# Nanobody substitutions against a HicB family antitoxin

An aspartate on a strand of the target meets two loops of the starting nanobody, hydrogen-bonding to a tyrosine in CDR1 and pairing with an arginine in CDR2. Nearby, CDR3 lies against a helix. The target is a type II toxin-antitoxin system HicB family antitoxin from Micromonosporaceae, possibly a single domain of it.

Target: MKTYTAKARRSDGWWAISVPEIKGVHSQARRLGQVEAMARDAIALFLDVSPRSFKVQVDPELSEEVVDARLARAELIKAQQRADEATKRALRKLLAANLSVREAADLVGVSPGRVSQLVPSKKTAPSAKAMPKQGSRGKKGSAAATPRQPAGI

Starting nanobody: QVQLQESGGGLVQTGGSLRLSCKASGRTSDIYAMAWSRQAPGKQREFVASIQWSRDKTYYSGSVKGRFTVSRDNAKETVYLQMNDLKPEDSAVYYCAAGLNYLAIVFVEDFDYWGRGTQVTVSS

Folding the sequences together gives this model.
């Protein structure tokens, strides 16, 4: 099955469409989501073929600002991953040193629920019931516990 | 439908260079963009560089910009990653990827096909 390219360039409020594999095929679309359908119709008409007999690959020209934004968002995801890894390492060390979930959370600056998400709990201790918790009403940690994550990555 | 095979990994000293290759086969006419990512032990896979198939437009992560160059050879259906001034932090399994639409730029989730990877180890 043949694949045609719908090159789309933003011009005067429209997406101007060209098909480099076929001389003389042009179209336009108001919205990017319409580019494939508009190109498909123009190609099928020009070649006198079924619009389902070929594939259309949309290729929009991306501005520097769009690319910069996507790169910056990718860097944000990397930074979040580094923070999560560092947090896990610290929590593992603190819990292995027999600090409570609450103490570890306070020292690292995350919620106790976040500790449970990042470090899976061990099996129930042999022979012992859970130790009584001290009434440890001290200062709360000051860390923000709800980072925003972009969809996808 | 698209198969990717990486090659060219190996052991190199800090400051050295390597050139990775990725051969695409199968329905290569469906490819919009090709990319390189990498994964070090205990870390998540991260974007390195990408190249648009039809526009020859390239993008780089900040950590490799100026040191790495992605390129392609249409006749061989092959994408290359020239890695210069290598650092120990560059040690990872390097994966080649192919994406089928214009969303495939820098996010690893936007790439549909992946190779098996090639190990790059940079010694001190």
């Amino acid at each position: 099955m043949k694949t045609y390219t719908a090159k789309a360039r933003r011009s005067d409020g429209w997406w101007a469409i060209s098909v480099p594999e076929i001389k003389g095929v042009h179209s336009q679309a108001r919205r990017l989501g319409q580019v494939e359908a508009m190109a498909r119709d123009a190609i099928a008409l020009f070649l006198d073929v079924s619009p389902r007999s070929f594939k259309v690959q949309v290729d929009p020209e991306l501005s520097e600002e769009v690319v910069d934004a996507r790169l910056a968002r990718a860097e944000l995801i990397k930074a979040q991953q580094r923070a999560d890894e560092a947090t896990k390492r610290a929590l593992r060390k603190l819990l292995a040193a027999n600090l409570s979930v609450r103490e570890a959370a306070d020292l690292v600056g995350v919620s106790p629920g976040r500790v449970s998400q990042l470090v899976p709990s061990k099996k129930t201790a042999p022979s012992a019931k859970a130790m009584p918790k001290q009434g440890s009403r001290g200062k709360k940690g000051s860390a923000a516990a709800t980072p925003r994550q972009p969809a996808g990555i | 439908q698209v198969q990717l095979q990486e090659s060219g990994g190996g052991l190199v000293q800090t400051g050295g260079s390597l050139r990775l290759s990725c051969k695409a086969s199968g329905r290569t006419s469906d490819i919009y963009a090709m990319a390189w990512s990498r994964q070090a032990p205990g870390k998540q896979r991260e974007f390195v560089a990408s190249i648009q198939w039809s526009r020859d437009k390239t993008y780089y992560s900040g950590s490799v910009k100026g040191r790495f160059t992605v390129s392609r050879d249409n006749a061989k259906e092959t994408v290359y990653l020239q890695m210069n001034d290598l650092k120990p932090e560059d040690s990872a399994v390097y994966y080649c990827a192919a994406g089928l639409n214009y969303l495939a730029i820098v996010f690893v989730e936007d790439f549909d096909y992946w190779g098996r990877g090639t190990q790059v180890t940079v010694s001190s």

All structures and outcomes here are computed, and none has been tested experimentally. Numbering is sequential along each chain rather than by an antibody scheme. Each mutant is built on and compared with the working design, the best so far.

## Y32D + V108E

Binding-wise, Y32D + V108E is predicted to be severely impaired. The binder's Tyr32 in CDR1 had rested on target Gln57 and Asp59 and hydrogen-bonded to the latter, while Val108 in CDR3 had no stable contact. The mutant has no reliable placement, plausibly because an acid replaces a ring beside Asp59.

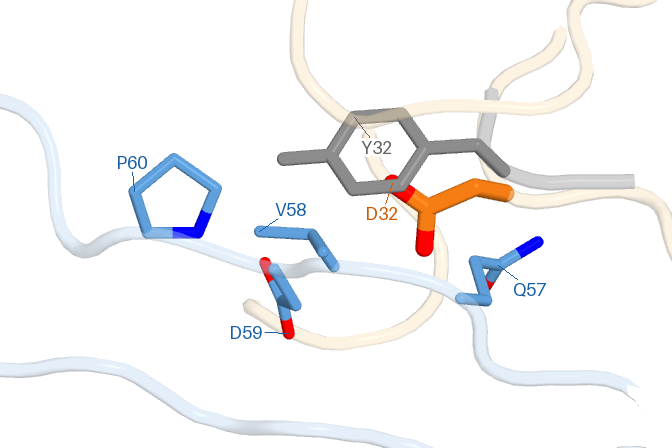
Y32D overlaid on the earlier pose near target Gln57 and Asp59, with the old side chain gray, the new one orange and target residues blue. Dashes in these pictures mark polar contacts in a single prediction; the description keeps to bonds found in a majority of the models.

## Y32W + S54L

With Y32W + S54L in place, predicted binding falls. The binder loses the Tyr32 hydroxyl, and Ser54 in CDR2, previously without a lasting contact, becomes bulkier. Crowding is possible, but the complex is too uncertain to assign a cause.

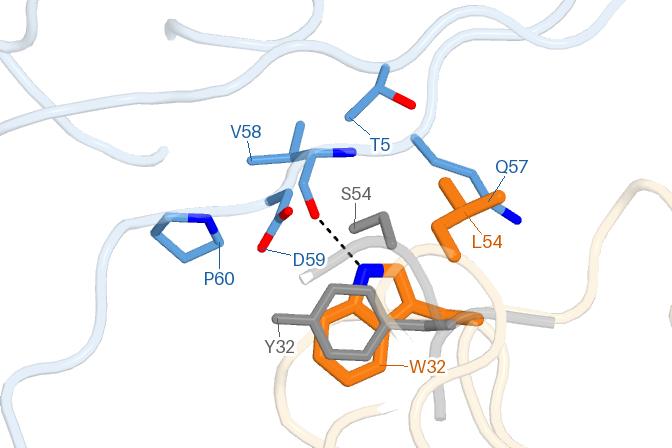
Y32W + S54L near target Thr5, Gln57 and Asp59.

## Q52R + R55W

The Q52R + R55W mutant is predicted to bind more strongly, and becomes the working design. In CDR2, Gln52 had only grazed target Asp59. Arg52 takes over the salt bridge from Arg55, hydrogen-bonds to the target's Pro60 backbone and contacts Leu62. Trp55 spreads across target Lys7 to Arg9 and Asp59 to Glu61, hydrogen-bonding to Asp59.

As the pose shifts, binder Ser54 gains a backbone hydrogen bond with target Lys7, and binder Tyr102 leaves target Leu32 and Val58. The pair seems to preserve charge pairing while adding a broad aromatic surface.

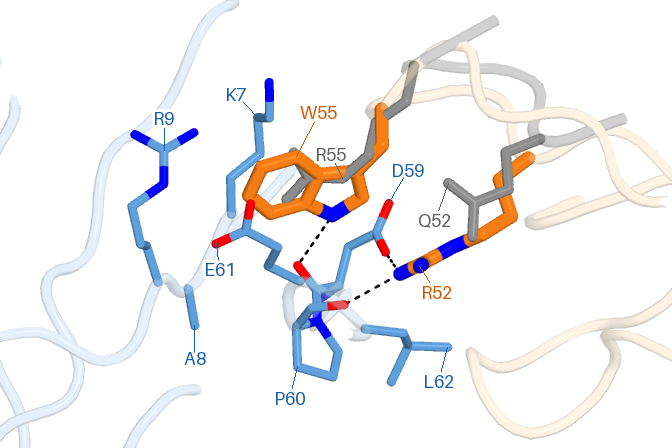
Q52R + R55W with target Lys7 to Arg9 and Asp59 to Leu62.

## S54D + L103V

For S54D + L103V, computed affinity is far lower, with no dependable pose. Binder Ser54 had hydrogen-bonded to target Lys7 and Asp59, and Leu103 in CDR3 to target Arg70 through a backbone bond. Asp59 may repel the new carboxylate, although branched valine could also disturb CDR3.

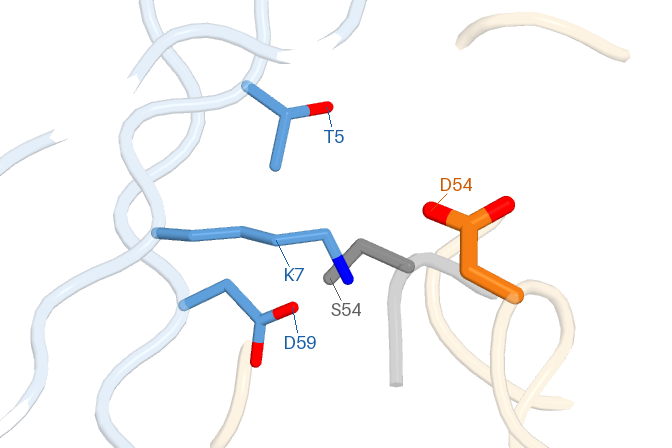
S54D near target Thr5, Lys7 and Asp59.

## R52M + S54A

Binding-wise, R52M + S54A is modelled as badly impaired, and its placement is unresolved. Methionine lacks the charge of binder Arg52 and alanine the hydroxyl of Ser54, so two partners of target Asp59 disappear together, a likely explanation.

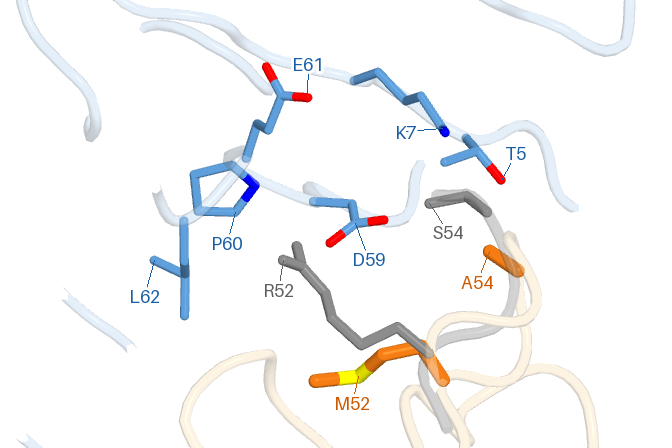
R52M + S54A near target Lys7, Asp59 and Leu62.

## D30Q + W55N

With D30Q + W55N in place, expected binding falls sharply and no clear pose emerges. Binder Asp30 in CDR1 gives up the charge that paired with target Lys55, and asparagine is too small to cover the surface beneath binder Trp55.

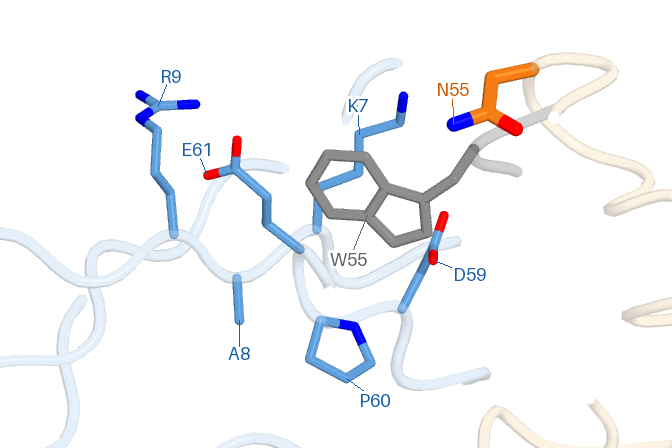
W55N near target Lys7, Arg9 and Asp59.

## W55E + I105Y

The W55E + I105Y mutant is expected to bind less strongly. Binder Glu55 pairs with target Lys7 but sits close to the like-charged Asp59, and in the shifted pose binder Arg52 leaves target Pro60 and Leu62. Tyr105 in CDR3 keeps the isoleucine's contacts with target Leu62 and Arg70, making position 55 the likelier cause.

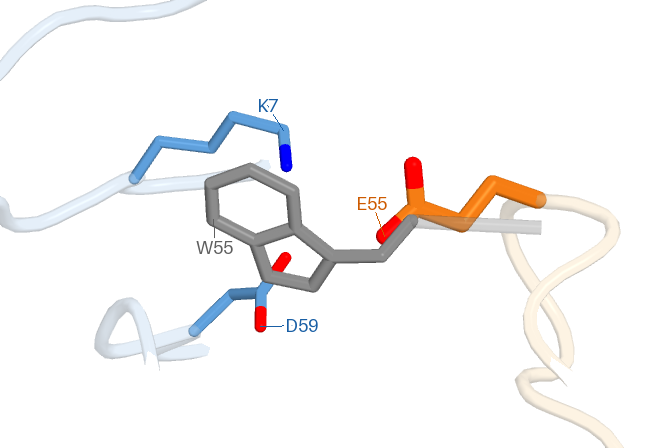
W55E beside target Lys7 and Asp59, with the old binder overlaid on the new pose.

## R27N + W55Y

For R27N + W55Y, predicted affinity is similar, and the working design stands. Replacing Arg27 in CDR1 removes a positive charge near target Lys55. Binder Tyr55 covers less than tryptophan but still lies on target Lys7 and hydrogen-bonds to Asp59. The pose moves, and new hydrogen bonds to target Thr5 and Gln57 may offset the lost contacts.

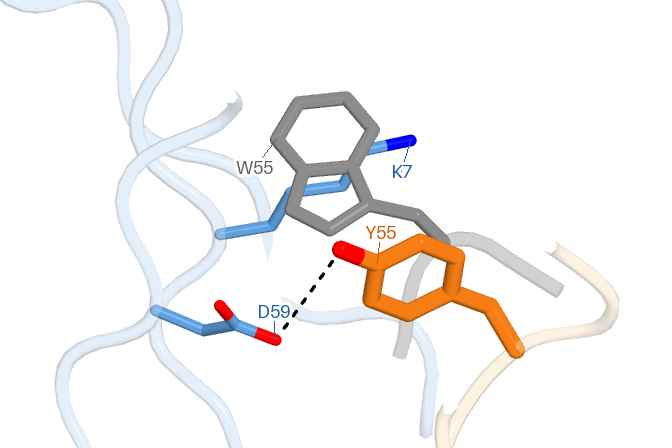
W55Y beside target Lys7 and Asp59, with the old binder overlaid on the new pose.

## D30L + F107P

Binding-wise, D30L + F107P is predicted to be essentially unchanged. Binder Leu30 loses the salt bridge to target Lys55, and Pro107 in CDR3 abandons the phenylalanine's contacts with target Arg70, Arg73 and Ala74. In the shifted framework, Glu46 loses target Lys78, while Gln44 gains hydrogen bonds to Lys78 and Arg82. Neither replaced side chain appears essential, which points toward W55N in the earlier D30Q + W55N result.

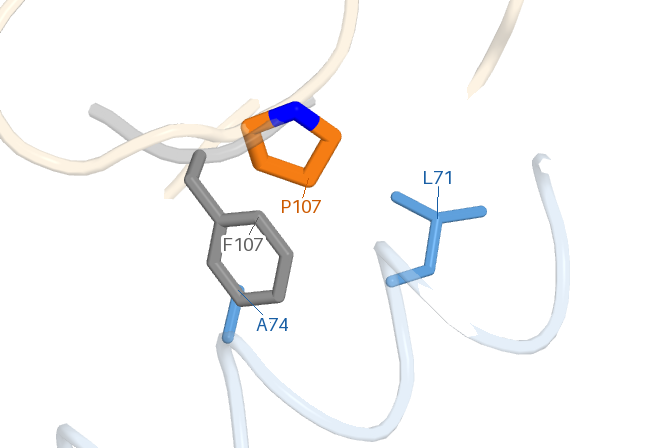
F107P near target Leu71 and Ala74, with the old binder overlaid on the new pose.

## Y102R + F107Y

With Y102R + F107Y in place, modelled binding stays about level despite a shift in pose. Arg102 in CDR3 rests on target Pro60 as tyrosine did, so a ring seems unnecessary there. Binder Tyr107 retains only target Ala74.

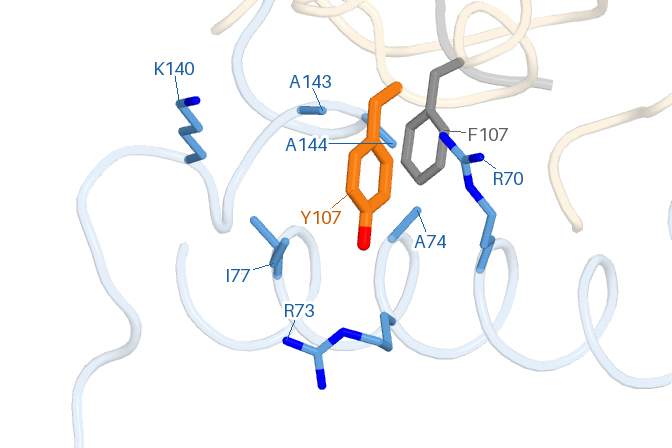
F107Y near target Arg70, Arg73, Ala74 and Ile77.

## R52D + Y102E

The R52D + Y102E mutant is predicted to bind far less strongly, and cannot be placed with confidence. Binder position 52 reverses its charge opposite target Asp59, and a second acid replaces the ring on target Pro60. Repulsion is a reasonable inference, though the two substitutions cannot be separated.

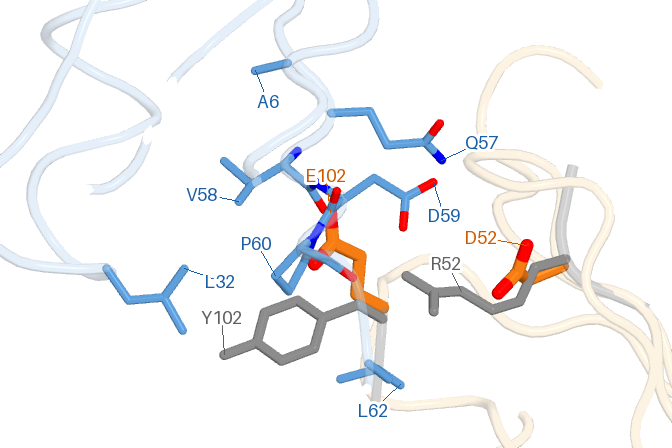
R52D + Y102E overlaid on the earlier pose near target Asp59, Pro60 and Leu62.

## S29Y + W55Q

For S29Y + W55Q, expected affinity is lower. Tyr29 in CDR1 reaches target Lys55, where serine had only brushed Thr3. Binder Gln55 keeps a hydrogen bond to target Asp59 but none of the tryptophan's packing, and the shifted Ser54 loses target Lys7. A hydrogen bond alone seems a poor replacement for the ring.

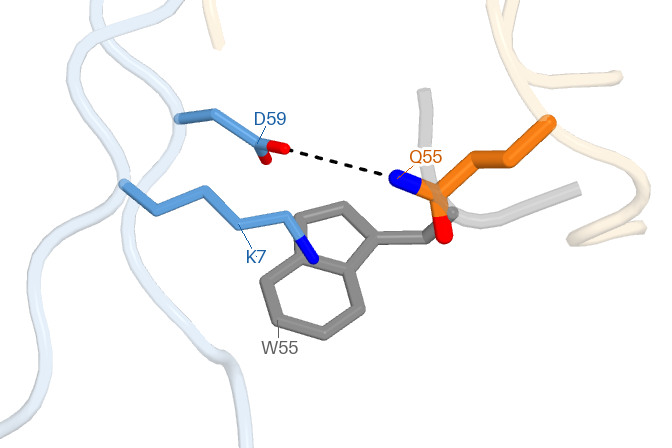
W55Q beside target Lys7 and Asp59, with the old binder overlaid on the new pose.

## Y102M + F107W

Binding-wise, Y102M + F107W is computed to be about unchanged. The pose shifts, but binder Met102 still contacts target Pro60. Trp107 lies on target Arg70 and Arg73, trading Ala74 for a hydrogen bond to the Arg70 backbone with no evident benefit.

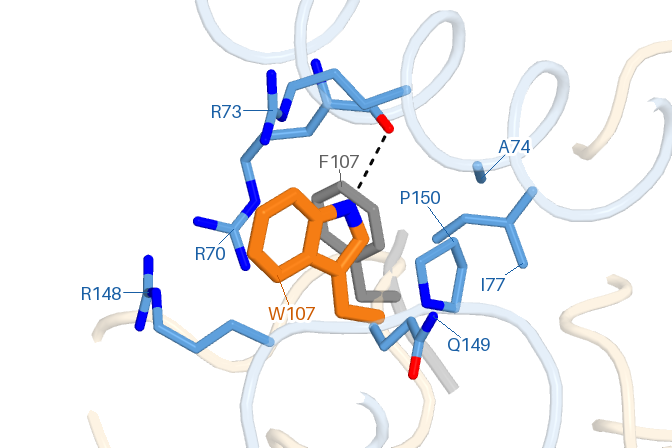
F107W near target Arg70, Arg73 and Ala74.

## W53L + D110E

With W53L + D110E in place, predicted binding rises, and both substitutions are carried forward. Position 53 in CDR2 has no persistent target contact before or after. Glu110 in CDR3 keeps the aspartate's salt bridge to target Arg70. Its longer reach may help, but the contacts do not explain the gain.

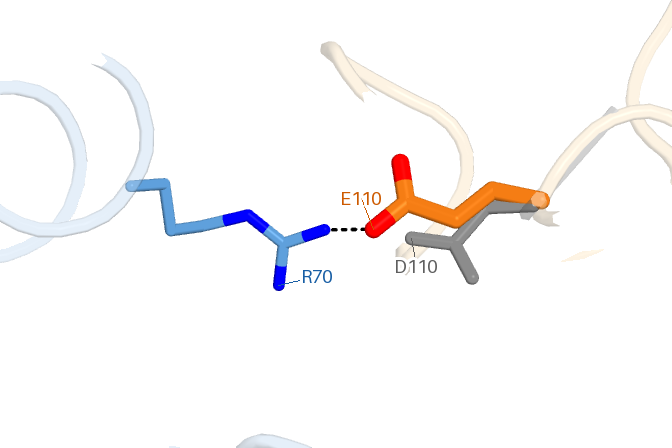
D110E with target Arg70.

## I31M + Y32D

The I31M + Y32D mutant is predicted to bind less strongly. Binder Met31 loses a marginal contact with target Gln57. Tyr32 had covered target Gln57 to Asp59 and hydrogen-bonded to the Val58 backbone, whereas Asp32 only brings a like charge toward Asp59. The pose shifts, and repulsion with lost packing would fit both Y32D mutants.

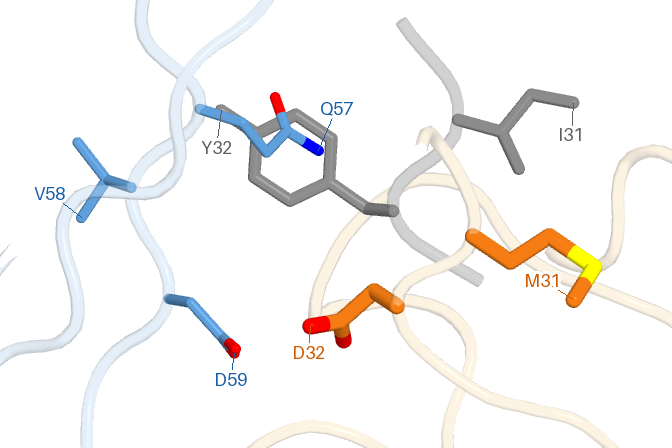
I31M + Y32D near target Gln57, Val58 and Asp59.

## I105L + F107L

For I105L + F107L, modelled affinity is higher, and the mutant becomes the working design. Binder Leu105 keeps target Leu62 and Arg70, while Leu107 keeps Ala74 and Ile77 but leaves Arg73. Leucines may fit these nonpolar surfaces more comfortably, though no new contact accounts for the improvement.

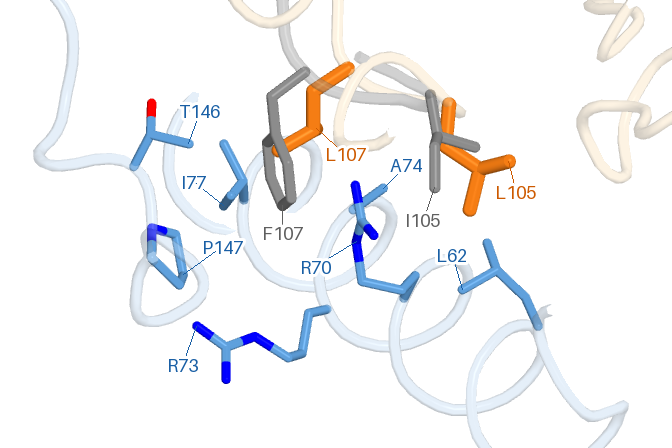
I105L + F107L with target Leu62, Arg70, Ala74 and Ile77.

## What the predictions favor

The best design carries Q52R + W53L + R55W + I105L + F107L + D110E. It is predicted to bind far better than the start, with moderate confidence in its interface.

Final nanobody: QVQLQESGGGLVQTGGSLRLSCKASGRTSDIYAMAWSRQAPGKQREFVASIRLSWDKTYYSGSVKGRFTVSRDNAKETVYLQMNDLKPEDSAVYYCAAGLNYLALVLVEEFDYWGRGTQVTVSS

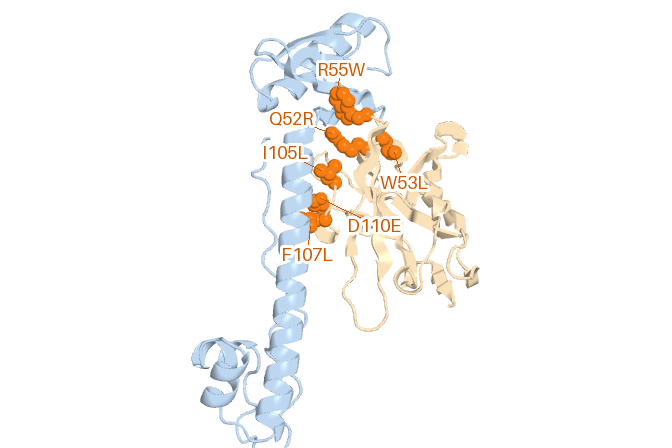
The final complex, with the target pale blue, the binder pale orange and side chains that differ from the start as orange spheres.

The predictions favor surrounding target Asp59 with a positive charge at binder position 52, a small hydroxyl at 54 and aromatic rings at 32 and 55. Tyrosine suits 32, and tryptophan, or perhaps tyrosine, suits 55. Along the helix, they favor leucines at binder positions 105 and 107 and a glutamate at 110 facing target Arg70. Binder positions 102 and 107 tolerate varied side chains.

Because substitutions come in pairs, these assignments remain inferences. The clearest things to avoid are acids near target Asp59, at binder positions 32, 52, 54 or 55, and nonaromatic polar replacements for the ring at 55.